The starting design, a 71-residue minibinder, sat against ribonuclease H with its third strand running along an edge of the target's β-sheet. Nothing was measured at the bench, and all structures and outcomes here came from a structure prediction model.

Target sequence: MSASDNSISLPTTYTDYSIYTDGACSGNPGPGGWGAVILYWHGNSVNHRLYEFGGQPVTTNNRMELAAAINGISVLKASDGFDPALPIKLYSDSQYLILGMSGRLTKWKADGWRTSAKQPVKNREIWEKLCEVAQGLNIDWQWVKAHSGNPLNERADALANEGMTPFRLSAAA

Starting design: MLDIKYTLEVDGDRAIFTIHKYDHDTGINRIHEYTVLDSDEDAVDEALRAVADAGYAEIDAIREAYRERQR

Structure prediction before any mutation:
Amino acid sequence: MSASDNSISLPTTYTDYSIYTDGACSGNPGPGGWGAVILYWHGNSVNHRLYEFGGQPVTTNNRMELAAAINGISVLKASDGFDPALPIKLYSDSQYLILGMSGRLTKWKADGWRTSAKQPVKNREIWEKLCEVAQGLNIDWQWVKAHSGNPLNERADALANEGMTPFRLSAAA
Amino acid sequence: MLDIKYTLEVDGDRAIFTIHKYDHDTGINRIHEYTVLDSDEDAVDEALRAVADAGYAEIDAIREAYRERQR
């Protein structure tokens, strides 16, 4: 990683973090992508932003929504100067993600990862990974309305589509 | 293996430095964006040092590109 013995420290006086996530999929199943925007706050200002994205050749929109959250949280945790005690606000337009993290996971774990109809909970392995990466963090999971004009939500959507593009083009061929 | 690309954009009184890393093993893209005030050369140097750990060998190229845009 570093090629220098004279590197300087990144700022360590952050006050809080924001993560904006989005998933996209062309078809169900089909090519998909995910995107995340991470803001590193110093009070009311931001001078460091991180954009992250990737994709998969065959997936679903809900799987990509979860992947965006997992990857966004993971890259934040790996950041120089990350303080797990600081507040994190995670914004998503996915009711699937938000309802899962705000209540449904507790019931699924208690019921052995089965729905009320006694069927296995879909995407259990991805939900378990999300729980793992989020453990011990101060995350406020906030739903945001899609296409509400928030530039950061729009950026996350654009990243998700960018992540999907190589796989959509390959599938069309 | 990582592919690393840099961009420099001057927007009014700010310099925006962007480092794009693509990880071939995971397929993940990461884009770090740092914004510094154009009128504060010490802050520009600090921002360049702050990103050096990921691409130190290319730091002088970014610094030179920034200075050429000030001409």

Binder residues Asn29, Ile31, Glu33 and Thr35 made backbone hydrogen bonds to target Phe53, Tyr51, Arg49 and Asn47, respectively. Between them, binder Ile28 lay against target Trp34 and Glu52, and binder Arg30 formed a salt bridge with that glutamate while touching target Val75. Binder His32 and Tyr34 both hydrogen-bonded to target His48. On the binder's first helix, Asp53 sat near a like charge, target Asp80. This design was the first reference, and each variant was built on and compared with the reference of the time.

The first variant combined I31S and E33P in the third strand, and the modelled interaction got much weaker. Both original binder residues had paired with the target's backbone and rested on its Tyr51, whereas the variant could not be placed with confidence. Proline lacks the amide hydrogen used in strand pairing, and serine offers little surface to an aromatic ring, so either could have been responsible.

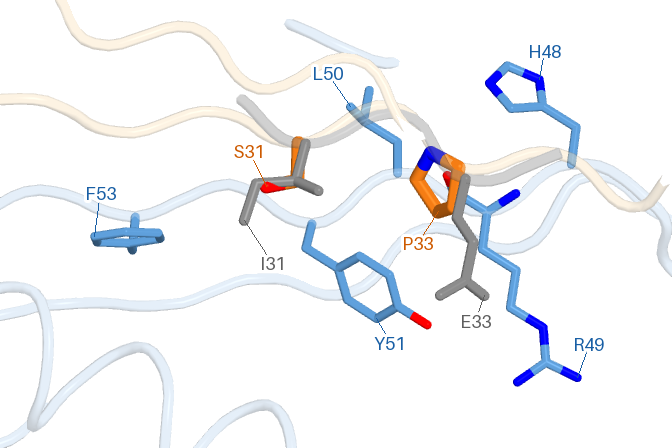
I31S and E33P overlaid on the reference pose near target Arg49 and Tyr51, with old side chains gray, new ones orange and target residues blue. In every panel, a dashed line is a polar contact in that particular model; some don't hold up in repeat predictions, and the text doesn't count them.

G27W, alone, was predicted to diminish binding sharply. Binder Gly27, at the start of the third strand, had only grazed target Phe53 and Gly54. With tryptophan there, no reliable pose emerged, suggesting that the large, rigid ring was hard to accommodate at this end of the pairing.

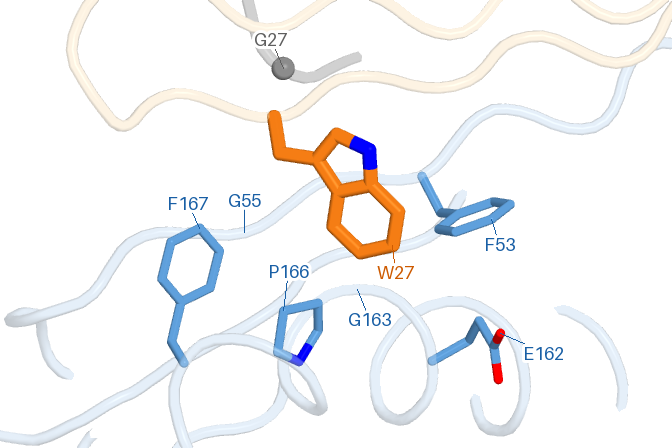
G27W with target Phe53, Pro166 and Phe167.

With I31V, Y34E and Y56F, the modelled interaction became far weaker, and the binder's position was uncertain. Valine shortened the side chain that had covered target Tyr51, and glutamate replaced the ring that had lain against target His48. Binder Tyr56, on the first helix, had made no lasting contact. The strand changes were the likelier causes, though they were not separated.

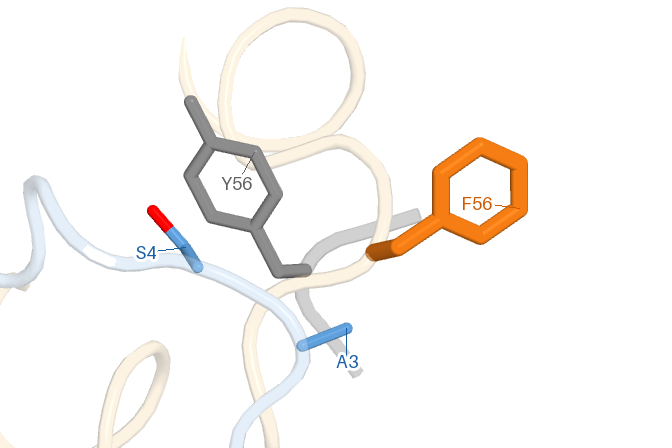
Y56F overlaid on the reference pose, with target Ala3 and Ser4.

Pairing E33R with A50P was predicted to diminish binding greatly. Binder Glu33 had paired with target Arg49, and Ala50 had just reached target Ile8, but the variant had no well-defined pose. An arginine beside Arg49 may have been repelled, and a proline within the first helix may have distorted the binder itself.

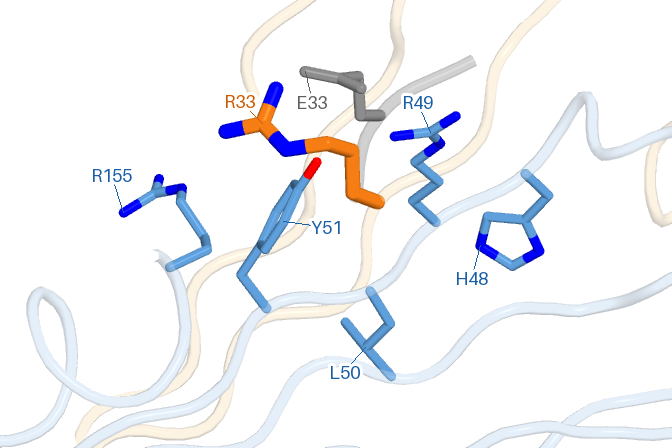
E33R overlaid on the reference pose, with target Arg49, Tyr51 and Arg155.

N29L and E46R together made the modelled interaction weaker. Binder Leu29 kept the backbone bond and packing that asparagine had made with target Phe53, and helix position 46 had no steady contact with either charge. The contacts did not explain the loss.

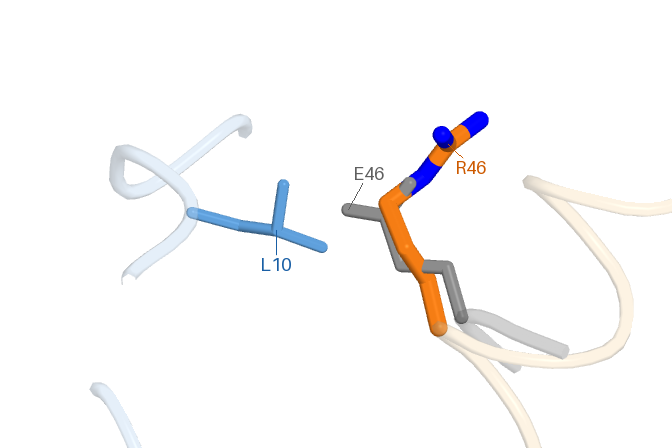
E46R and target Leu10, with the old binder overlaid on the new pose.

The set E33K, Y34F and D53E was predicted to diminish binding heavily, and the model found no dependable placement. Lysine put a positive charge on the binder residue that had paired with target Arg49. Phenylalanine removed the hydroxyl available to target His48, while Glu53 retained the negative charge that had been near target Asp80. This variant alone could not show which mattered.

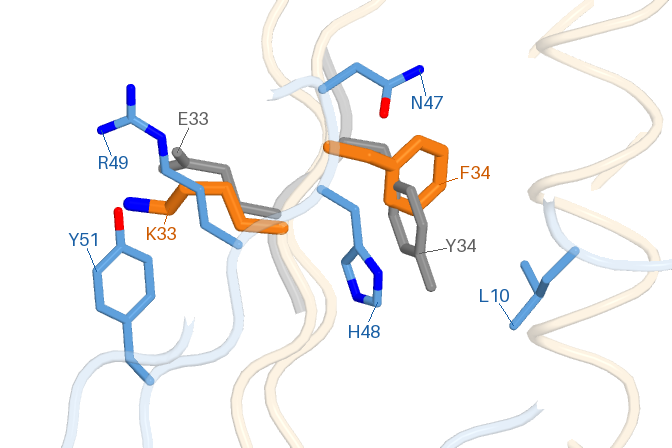
E33K and Y34F overlaid on the reference pose, with target His48, Arg49 and Tyr51.

Y34F by itself was predicted to boost binding, and the variant became the reference. The binder's ring gave up its hydrogen bond to target His48 but still packed against it, and in a shifted pose it also reached target Leu10. That nonpolar contact may have outweighed the lost bond. The result also pointed to E33K or D53E as the likelier trouble in the previous variant.

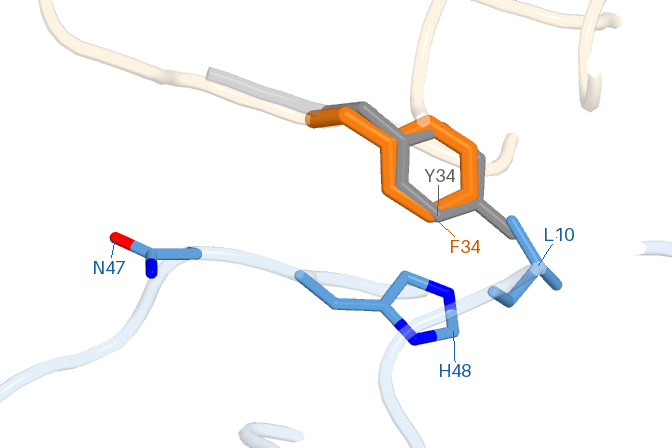
Y34F with target Leu10, Asn47 and His48.

After H32L, E33Y and E46T, the modelled interaction was much weaker. In the reference, binder His32 had hydrogen-bonded to target His48 and touched Leu50, binder Glu33 had hydrogen-bonded to target Tyr51, and binder Glu46 had rested on target Leu10. The variant lacked a trustworthy pose. Leucine's side chain cannot hydrogen-bond and tyrosine carries no negative charge, so lost polar complementarity was a plausible cause.

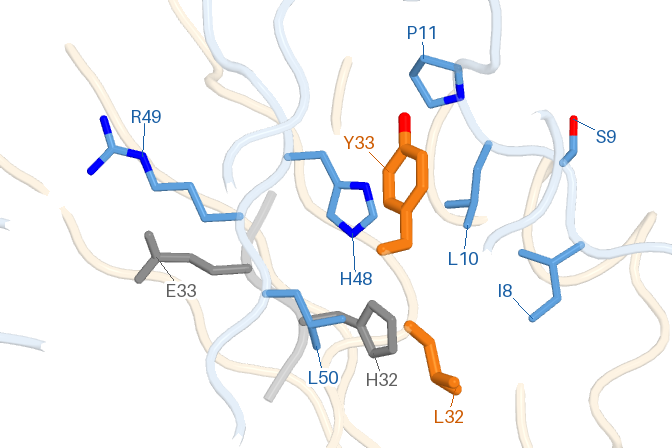
H32L and E33Y overlaid on the reference pose, with target His48, Arg49 and Leu50.

K21I, G27Q and A61L made the modelled interaction stronger, and all three were carried forward. Binder Gln27 reached target Phe167, perhaps because a slim, flexible side chain could fit where tryptophan had not. Binder Arg30 also gained contact with target Leu50. Neither Ile21 in the binder's second strand nor Leu61 in its first helix touched the target steadily, so any contribution from them was probably indirect. No single change could be credited.

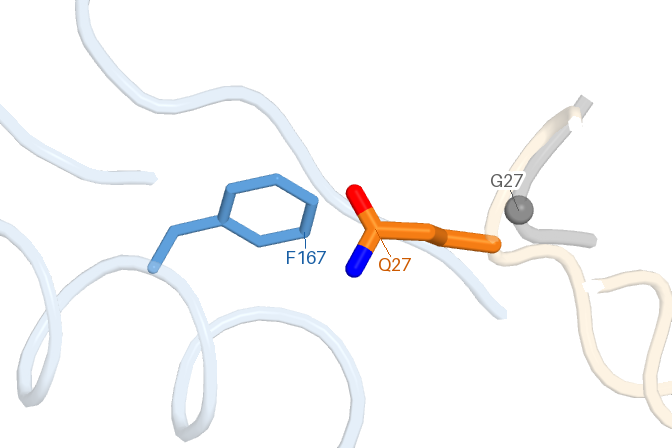
G27Q with target Phe167.

The combination of A43S, A50V and E58M was predicted to boost binding and became the next reference. On the binder's helix, Val50 packed against target Ile8, Ser9 and Leu10, where alanine had made no steady contact. Binder Ser43, in a loop, brushed target Ile8, and Met58, in the helix, brushed target His48.

The pose shifted as well, bringing binder Val36 onto target Leu10, Glu46 onto target Ile8 and Leu61 onto target Asp80, while Arg30 left target Leu50. Better coverage of the nonpolar side chains in the target's N-terminal loop probably helped, although valine was not tested alone.

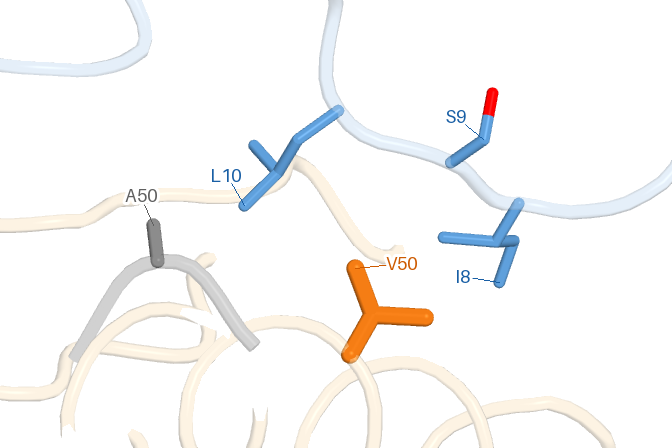
A50V with target Ile8, Ser9 and Leu10, the old binder overlaid on the new pose.

With the loop changes D13N and E41Y, the modelled interaction got stronger, and both were kept. Binder Tyr41 lightly touched target Ile8 and Leu10, while position 13 stayed clear of the target and binder Glu46 lost its contact with Ile8. Both changes removed a negative charge, but such small contact differences did not clearly account for the gain.

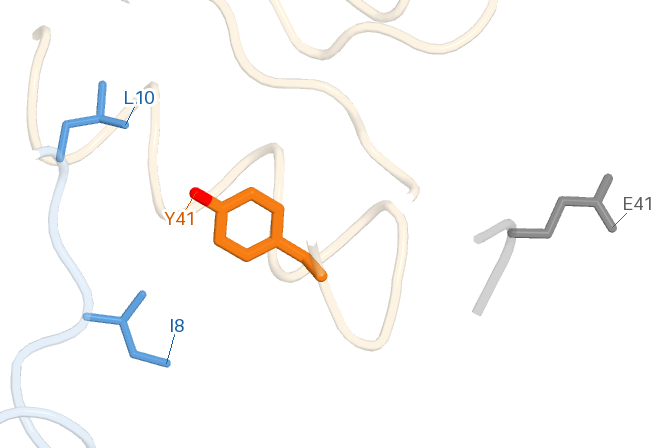
E41Y with target Ile8 and Leu10, the old binder overlaid on the new pose.

N29M, F34T and V50W were predicted to diminish binding severely, leaving the pose unresolved. Binder Asn29 had lain on target Phe53, Phe34 on target Leu10 and His48, and Val50 on target Ile8 and Leu10. Threonine may have left a gap and tryptophan may have crowded the same patch, while the effect of methionine was unknown.

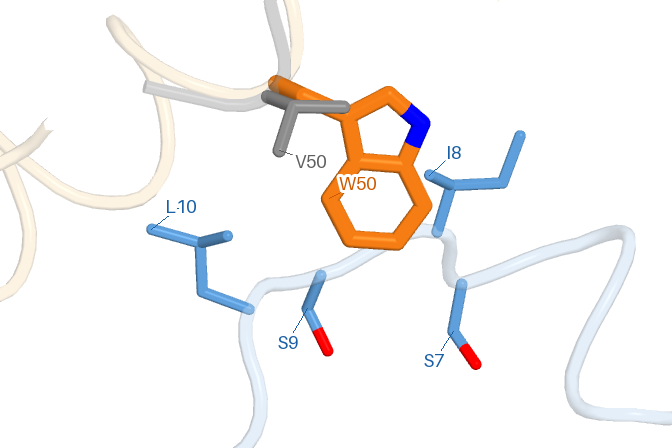
V50W overlaid on the reference pose, with target Ile8, Ser9 and Leu10.

For I28H, F34M and L61M, the modelled interaction was far weaker. Binder His28 kept target Trp34 but lost Glu52, and binder Met34 kept target Leu10 but lost His48. Met61 still met target Asp80, whereas binder Val50 came away from Leu10. The new strand residues apparently spanned their neighbours less well than isoleucine and phenylalanine had.

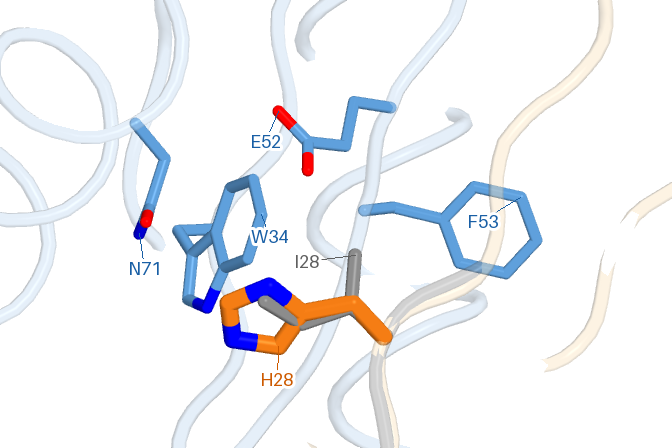
I28H with target Trp34 and Glu52.

Introducing I28V, H32K and V36T likewise left the modelled interaction much weaker. Binder Val28 preserved isoleucine's contacts, but Lys32 lost the hydrogen bond to target His48, retaining only Leu50. The more polar Thr36 left target Leu10 and merely skimmed Asn47. Elsewhere, binder Arg30 traded packing on target Glu52 for Leu50, Val50 lost target Ile8, and Leu61 lost target Asp80. A new contact between binder Leu37 and target Pro11 evidently did not compensate.

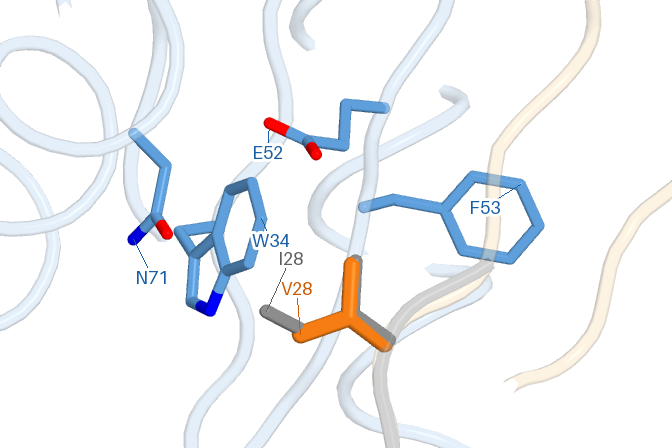
I28V with target Trp34 and Glu52.

N13D, Q27G and F34Y, each restoring a starting residue, left predicted binding about the same, and the reference stayed. Binder Tyr34 regained its hydrogen bond to target His48 while keeping contact with Leu10. Gly27 gave up what was by then only a glancing contact with target Phe167, and position 13 remained outside the interface. Unless their effects cancelled, none of the three replaced residues was essential in this background.

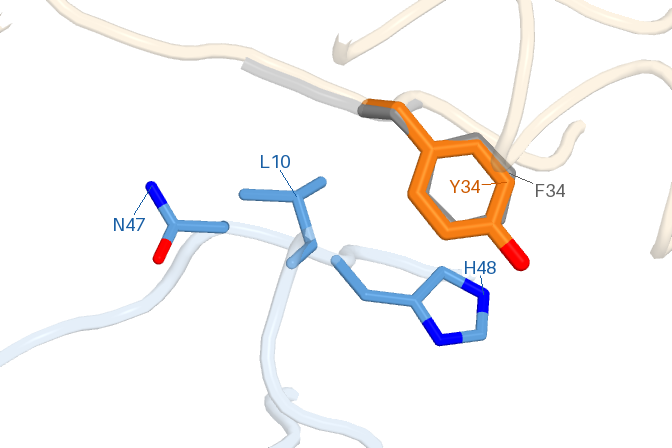
F34Y with target Leu10, Asn47 and His48.

The best design overall carried D13N, K21I, G27Q, Y34F, E41Y, A43S, A50V, E58M and A61L. It had a confidently modelled interface and was predicted to bind far more strongly than the start. The original strand pairing remained, now with a salt bridge from binder Glu33 to target Arg49, and binder Ala54 joined the packing on target Leu10.

Final design: MLDIKYTLEVDGNRAIFTIHIYDHDTQINRIHEFTVLDSDYDSVDEALRVVADAGYAMIDLIREAYRERQR

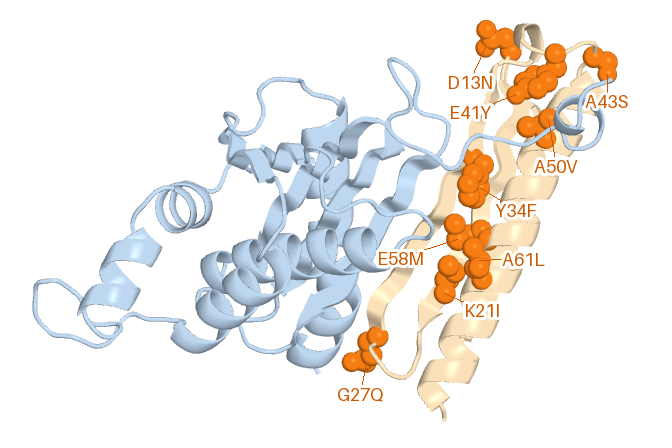
The whole final complex, with the target pale blue, the binder pale orange and side chains that differ from the start as orange spheres.

For this target, the predictions favored an intact edge strand, with binder positions 29, 31, 33 and 35 paired to the target's backbone. Along it they favored isoleucines at 28 and 31 against target Trp34 and Tyr51, Arg30 and Glu33 opposite target Glu52 and Arg49, and His32 bonding to target His48. They also favored an aromatic ring at binder position 34, either phenylalanine or tyrosine, and compact nonpolar side chains at 36 and 50, together covering target Leu10 and Ile8.

The clearest thing to avoid was tryptophan at binder position 27. Proline in the pairing strand or first helix, positive charge at 33, a nonaromatic residue at 34 and great bulk at 50 also accompanied large predicted losses, though only in combination with other changes.